# Minibinder design review: a MarR family regulator

The target was a DNA-binding MarR family transcriptional regulator from Eubacteriales.

Target sequence: MEMRENMPGILFQSVERARKQAIQTELSRRGLGTLGQPMILFLLKDKGREGRIAAQKELSDAMHVSPATVAVSLKSLEREGYVEKLADETDQRRKAVRLTPKGEAAIQRCVQVFEAVDQSMFEGFRPEETRQACGYLMRMLHNLRGDLPPERMNCQC

Starting binder: MSSPDQVDLGMRAAFRLIEDTGGSVDERKLWSAVDIFLYFYDENGFAAKSVDDFYDRLRRLLS

A model of the two together, with the target as the first chain:
């Protein structure tokens, strides 16, 4: 069947959409479909010497988003067990959150998902075939955009 | 306000990390990390502001 092999634009869109769907499906399958804004988790991990704790205001300031946006994201992350409140019951505005072991593991599982999807996409490829496919993609990108980062346009995949 | 080209920043940051580690970084994990940031990217404060910013994010994710 050769219905789409002579239509490179459609093939690129189809592969891109299939890859994105595969990532979404695998995230969901591993319980990460509601991960939301993982940048909150990364910011908490960066505060390692402070027990991976940050006040809600610190997060909203660091992320340049509204307090309401942070509050919504934190409620979702708490519900999923990725963060936990360290409530001093007397000061709701100074509520801090801490990254849980589940939250830290979620970051690592995201890396594993993206690696697994790419491995699946190239299943059955020999290493030289993968390098050649990457080289073709880089050439196409160069033809359409001119320059990519100057030092790294020649593919070494 | 629009953010800088995140794909460009990510690629530059990744190549710098490869260079800084003398090529010892796990490149498969590195490019997956770039994908993660681009997948969850949101202009409302999650966009990287510079190559240095993106580089630091990659280091934290891979640590």
């Amino acid at each position: 069947m050769e219905m789409r092999e002579n239509m490179p634009g459609i093939l690129f869109q189809s592969v891109e959409r299939a890859r994105k769907q595969a990532i979404q499906t695998e995230l969901s399958r591993r319980g990460l479909g509601t991960l939301g804004q993982p940048m909150i988790l990364f910011l908490l991990k960066d505060k390692g010497r402070e027990g991976r704790i940050a006040a809600q205001k610190e997060l909203s300031d660091a992320m340049h988003v509204s307090p309401a946006t942070v509050a919504v994201s934190l409620k979702s992350l708490e519900r999923e067990g990725y963060v936990e409140k360290l409530a001093d019951e007397t000061d709701q505005r100074r509520k801090a959150v801490r990254l849980t072991p589940k939250g830290e593991a979620a970051i690592q599982r995201c890396v594993q998902v993206f690696e697994a999807v790419d491995q699946s996409m190239f299943e059955g490829f020999r290493p030289e075939e993968t390098r050649q496919a990457c080289g073709y993609l880089m050439r196409m990108l160069h033809n359409l955009r001119g320059d990519l980062p100057p030092e790294r346009m020649n593919c070494q995949c | 306000m629009s953010s800088p080209d995140q794909v460009d920043l990510g690629m530059r940051a990744a190549f710098r990390l490869i260079e800084d580690t003398g090529g010892s970084v796990d490149e498969r994990k590195l490019w997956s990390a770039v994908d993660i940031f681009l997948y969850f990217y949101d202009e409302n404060g999650f966009a990287a502001k510079s190559v240095d910013d993106f580089y630091d994010r990659l280091r934290r994710l891979l640590s």

All structures and outcomes here came from computation rather than measurement.

## S to A at position 32, I to F at position 36

These two mutations: a better predicted binder than the start. On the binder's second helix, A32 settled against target V111, F114 and E115, which serine had only grazed. F36 kept isoleucine's contacts with target C110, V111 and F114 and added P38 and M39. Both plausibly suited this largely nonpolar surface, and the mutant became the template for further mutations.

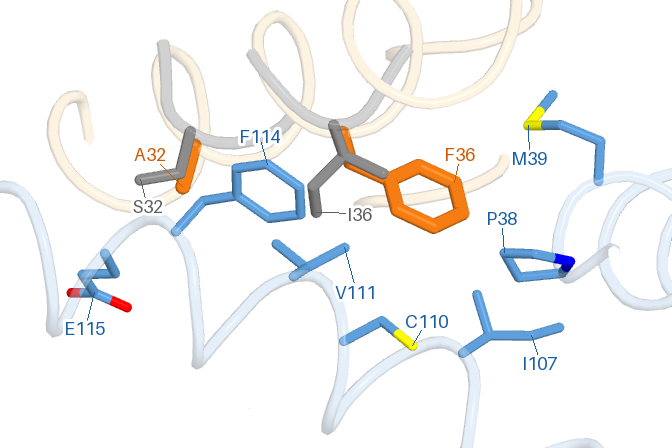
S to A at position 32 and I to F at position 36 near target P38, V111 and F114, with old side chains gray, new ones orange and target residues blue. Dashes in these pictures mark polar contacts in a single prediction; the discussion ignores those that don't recur across predictions.

## D to N at position 35, F to R at position 36, E to Q at position 43, R to L at position 57

Basically, this set pushed predicted binding sharply downward. No reliable pose emerged. Arginine probably suited F36's hydrophobic site poorly, though D35's salt bridge to target R19 was also sacrificed.

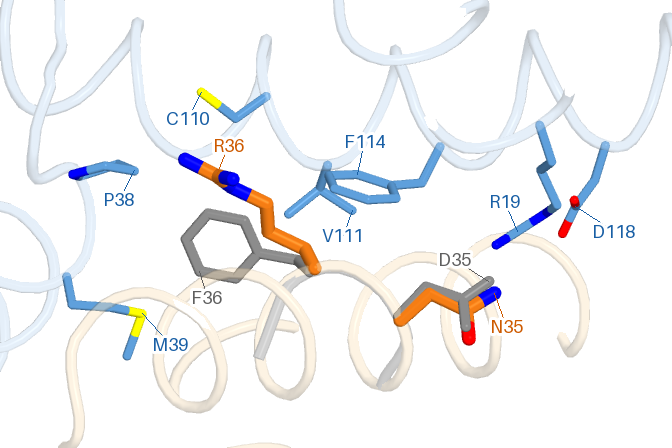
F to R at position 36 and D to N at position 35, overlaid on the template's pose near target R19 and F114.

## G to S at position 45, F to L at position 46

With these loop mutations installed, the binder proved about equivalent in prediction, so the template stayed. S45, like glycine, only brushed target M63 and H64. L46 kept target M39 and traded L43 for M63, suggesting that another sizeable hydrophobe could serve here.

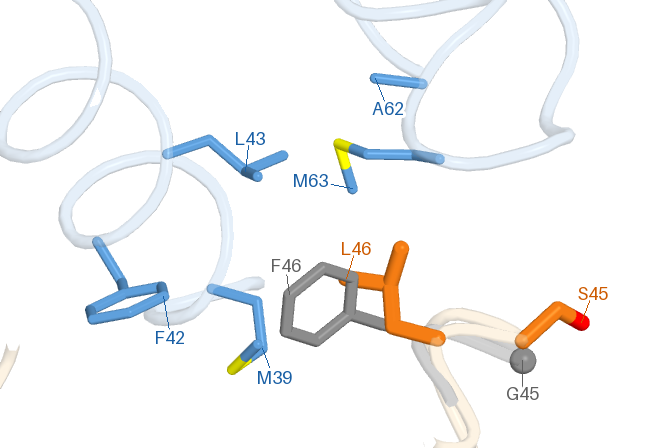
F to L at position 46 and G to S at position 45 near target M39, L43 and M63.

## A to I at position 33, N to Y at position 44, F to S at position 46, L to D at position 61

Set against the template, this mutant's predicted binding was far inferior. It could not be placed confidently. Polar replacements plausibly undid the packing of F46 on target M39 and L43, and of L61 on target F42 and V111.

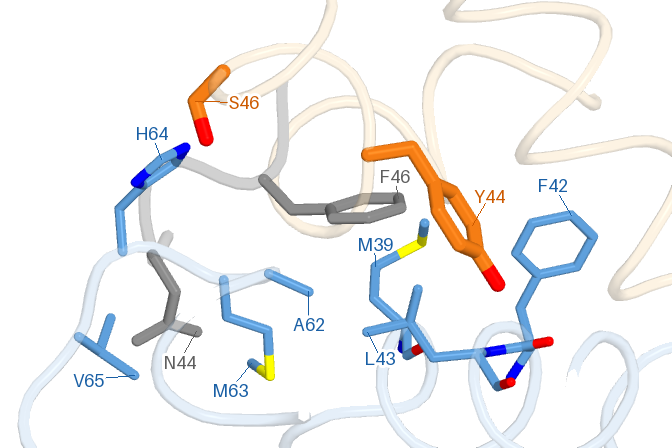
F to S at position 46 and N to Y at position 44, overlaid on the template's pose near target M39 and M63.

## P to A at position 4, K to R at position 29, F to M at position 40

Once these were introduced, the predicted verdict was improvement. A4 reached target R145, whereas proline had no stable partner, and R29 retained the hydrogen bond to target Q108. Flexible M40 kept target P38 and M39 but released F114. Nearby, binder Y39 gained target Q24 and L27, and binder E43 formed a salt bridge with target K20. No mutation could be credited alone, and all three entered the template.

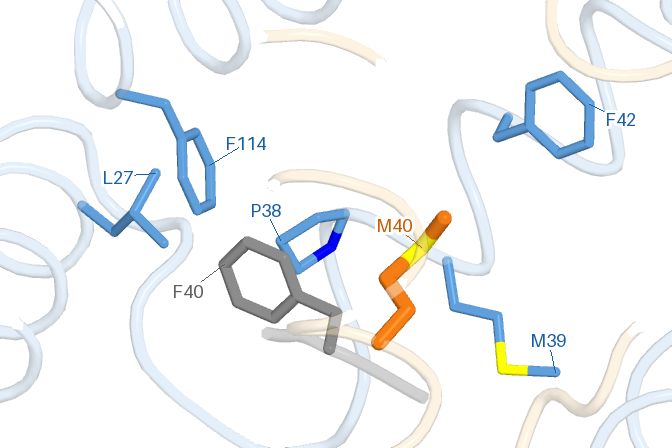
F to M at position 40 near target P38, M39 and F114.

## D to E at position 35, Y to F at position 39, F to R at position 46

Consequence of these mutations: greatly weakened predicted binding. Without a dependable pose the cause remained uncertain, but R46 brought charge where phenylalanine had met hydrophobic target M39, F42 and L43.

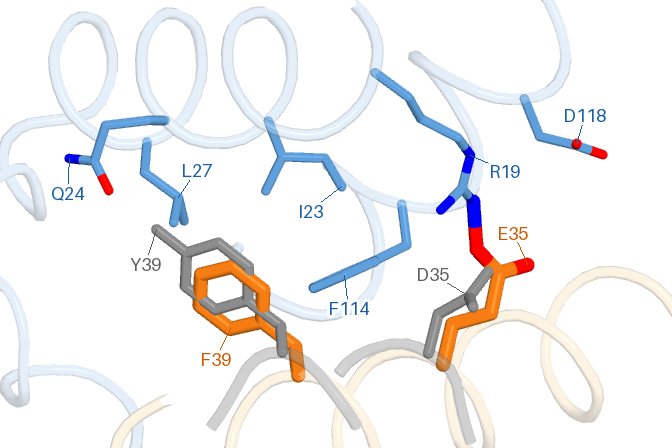
Y to F at position 39 and D to E at position 35 near target R19, I23 and F114.

## E to D at position 19, A to I at position 32, E to D at position 43

This combination: a worse predicted binder. I32 added target V111, and position 19 stayed uninvolved. The shorter D43 lost the salt bridge to target K20, although binder D42 took it up. With gains offsetting losses, the contacts offered no clear explanation.

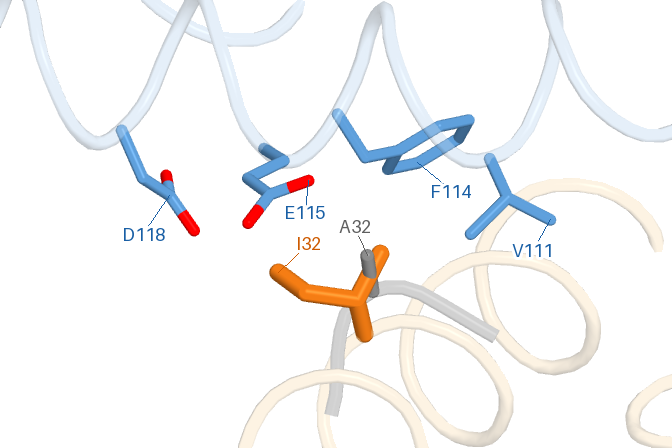
A to I at position 32 near target V111, F114 and E115.

## A to E at position 4, F to Y at position 46, R to M at position 60, L to E at position 61

Basically, these mutations drove modelled binding far downward. Y46 kept its partners, but M60 lost the salt bridge to target D46, and E61 gave up target F42 and Q108. New salt bridges from E4 to target R145 and from E61 to target K45 apparently could not compensate.

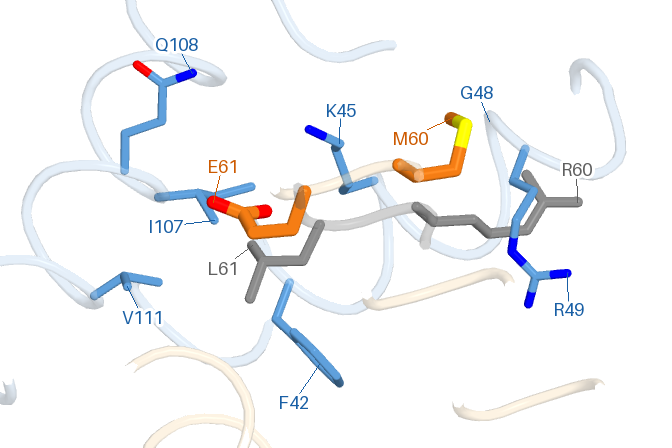
L to E at position 61 and R to M at position 60 near target F42, K45 and R49.

## D to E at position 8, R to K at position 29, W to M at position 31, F to L at position 37

With these installed, the binder was predicted to be inferior. E8 still paired with target R145, L37 still met target F42, and position 31 made no lasting contact. K29 lost the hydrogen bond to target Q108, an incomplete explanation because lysine had made that bond earlier.

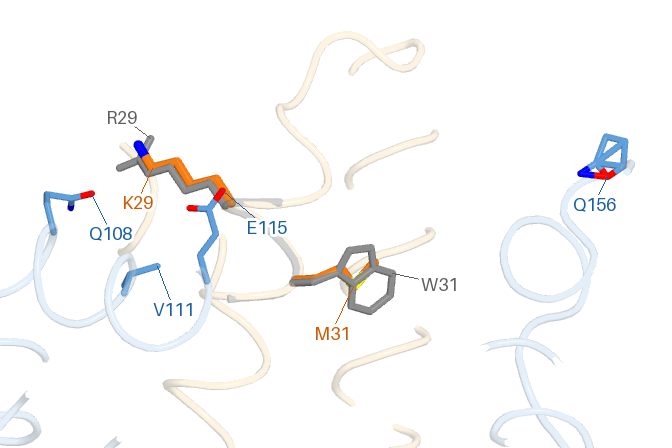
R to K at position 29 and W to M at position 31 near target Q108, V111 and E115.

## R to K at position 29, A to R at position 32, L to M at position 61

Compared with the template, this mutant showed far inferior computed binding. K29 disengaged, while M61 kept target F42 but lost I107, V111 and the backbone hydrogen bond to Q108. These losses plausibly outweighed R32's new salt bridge to target D118.

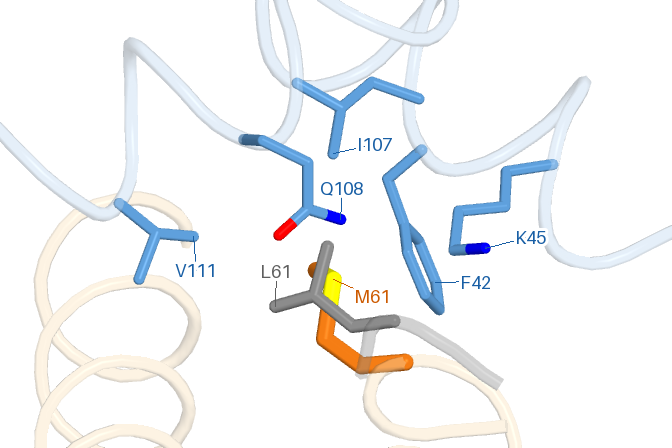
L to M at position 61 near target F42, I107 and V111.

## D to F at position 8, F to E at position 15, D to S at position 35, Y to W at position 39

When these were introduced, the computed verdict was improvement. S35 replaced the salt bridge to target R19 with a hydrogen bond, probably relieving repulsion from target D118. W39 offered a larger ring to the same target residues, I23, Q24, L27 and F114. F8 exchanged a salt bridge with target R145 for packing against D147, and E15 let go of target R152. All four joined the template, their separate effects unresolved.

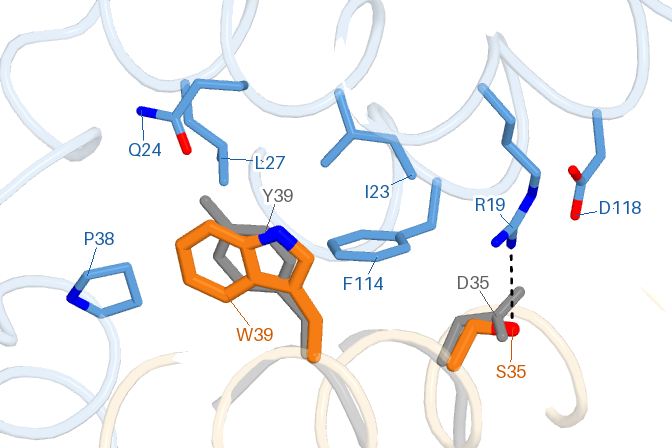
Y to W at position 39 and D to S at position 35 near target R19, I23, F114 and D118.

## F to E at position 8, S to A at position 35, F to L at position 36, F to V at position 46

Consequence of this set: much weaker predicted binding. The binder shifted, and although E8 paired with target R145, A35 lacked the hydroxyl that had bonded to target R19. L36 traded target P38 and I107 for F42, and V46 retained only target M39. The smaller side chains probably filled their sites less well.

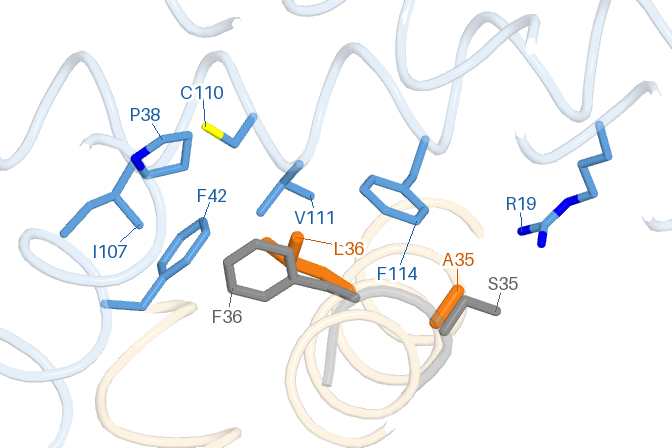
F to L at position 36 and S to A at position 35 near target R19, P38 and F114.

## F to S at position 8, A to V at position 32, R to Y at position 60

These three mutations: a far worse predicted binder. S8 lost target D147, and Y60 left target F42 and K47 while still bonding to the K45 backbone. V32 added target V111, but binder S35 lost target F114 and binder W39 lost target I23, perhaps because extra bulk nudged their helix.

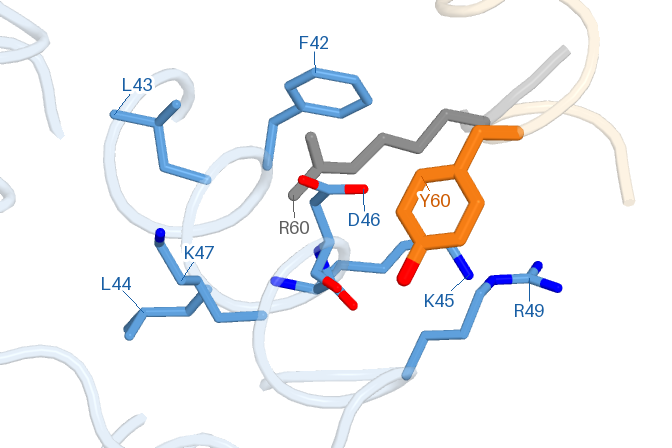
R to Y at position 60 near target F42, K45 and D46.

## F to R at position 36, D to V at position 56

Basically, this pair sent predicted binding steeply downward. No credible pose remained. Since D56 had only skimmed target K47, the likelier cause was charge among target P38, I107, C110, V111 and F114, consistent with the earlier R36 mutant.

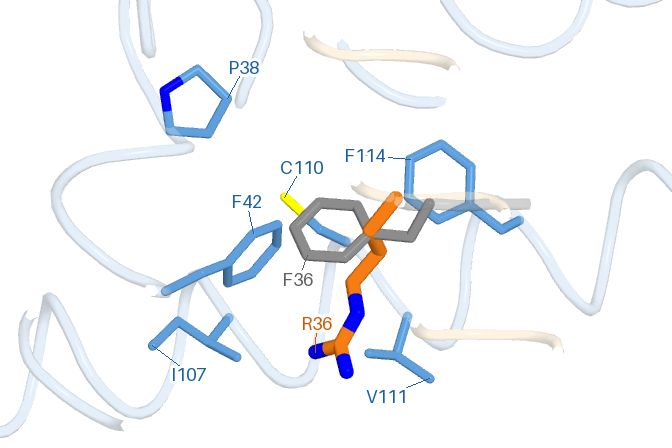
F to R at position 36 near target P38, C110 and F114.

## F to Y at position 37, S to N at position 50, D to A at position 52

With these in place, the modelled binder proved far inferior. Y37 still met target F42, and positions 50 and 52 had no stable partners before or after. The binder moved and its L61 lost target I107, but the local contacts did not reveal why.

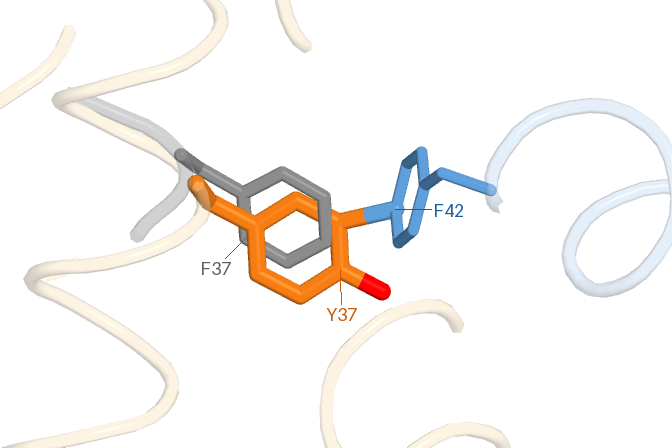
F to Y at position 37 beside target F42.

## F to Y at position 8, F to V at position 46, R to K at position 60, S to N at position 63

Set against the template, this mutant's predicted binding was inferior. Y8 moved from target D147 to L148, K60 switched to a salt bridge with target D46, and N63 gained a backbone hydrogen bond to target R49. V46 again lost target F42 and L43, suggesting that valine was too short.

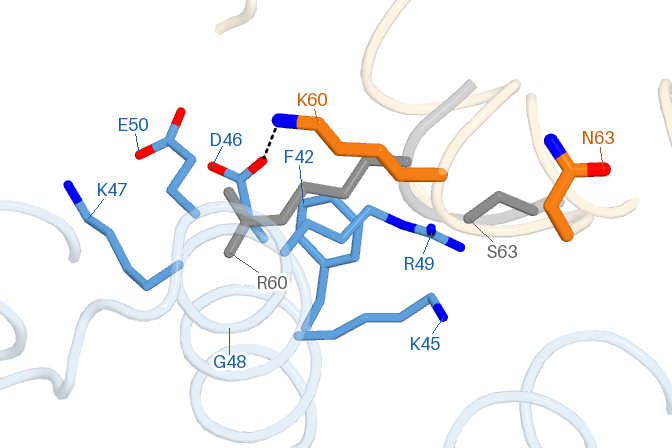
R to K at position 60 and S to N at position 63 near target D46 and R49.

## F to M at position 8, A to I at position 33, F to V at position 37

With these introduced, the predicted verdict was impairment. M8 swapped target D147 for L148, and the smaller V37 no longer reached target F42. I33 pressed against target V111 while binder L61 lost it, possibly through crowding.

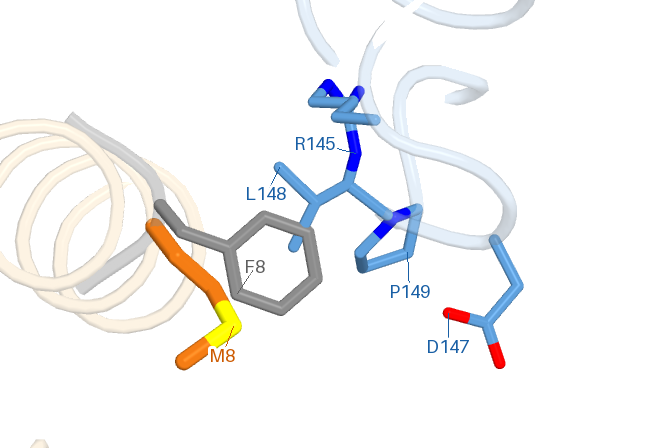
F to M at position 8 near target D147 and L148.

## The final design and what the predictions favored

The best design combined the mutations of the first, fifth and eleventh mutants. It had a confidently modelled interface and was predicted to bind far better than the start.

Final binder: MSSADQVFLGMRAAERLIEDTGGSVDERRLWAAVSFFLWMYDENGFAAKSVDDFYDRLRRLLS

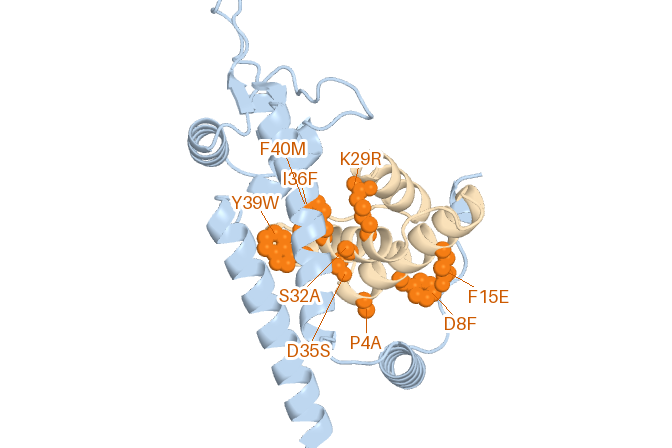
The final complex, with the target pale blue, the binder pale orange and side chains differing from the start as orange spheres.

Because mutations always came in groups, preferences at single positions remained inferences. The predictions favored a hydrophobic center on the binder's second helix: F36 against target P38, C110, V111 and F114, W39 against target I23 and L27, M40 against target P38 and M39, and a small A32. Binder F37, F46 and L61 gathered around target F42, with leucine apparently tolerated at position 46.

At the edges, they favored neutral S35 near target R19 and D118, R29 bonding to target Q108, E43 reaching target K20, and R60 bonding to the target's K45 backbone. They disfavored mutants with charge at positions 36, 46 or 61, valine at 37 or 46, or extra bulk at 32 or 33. New salt bridges did not rescue mutants that had lost central hydrophobic packing.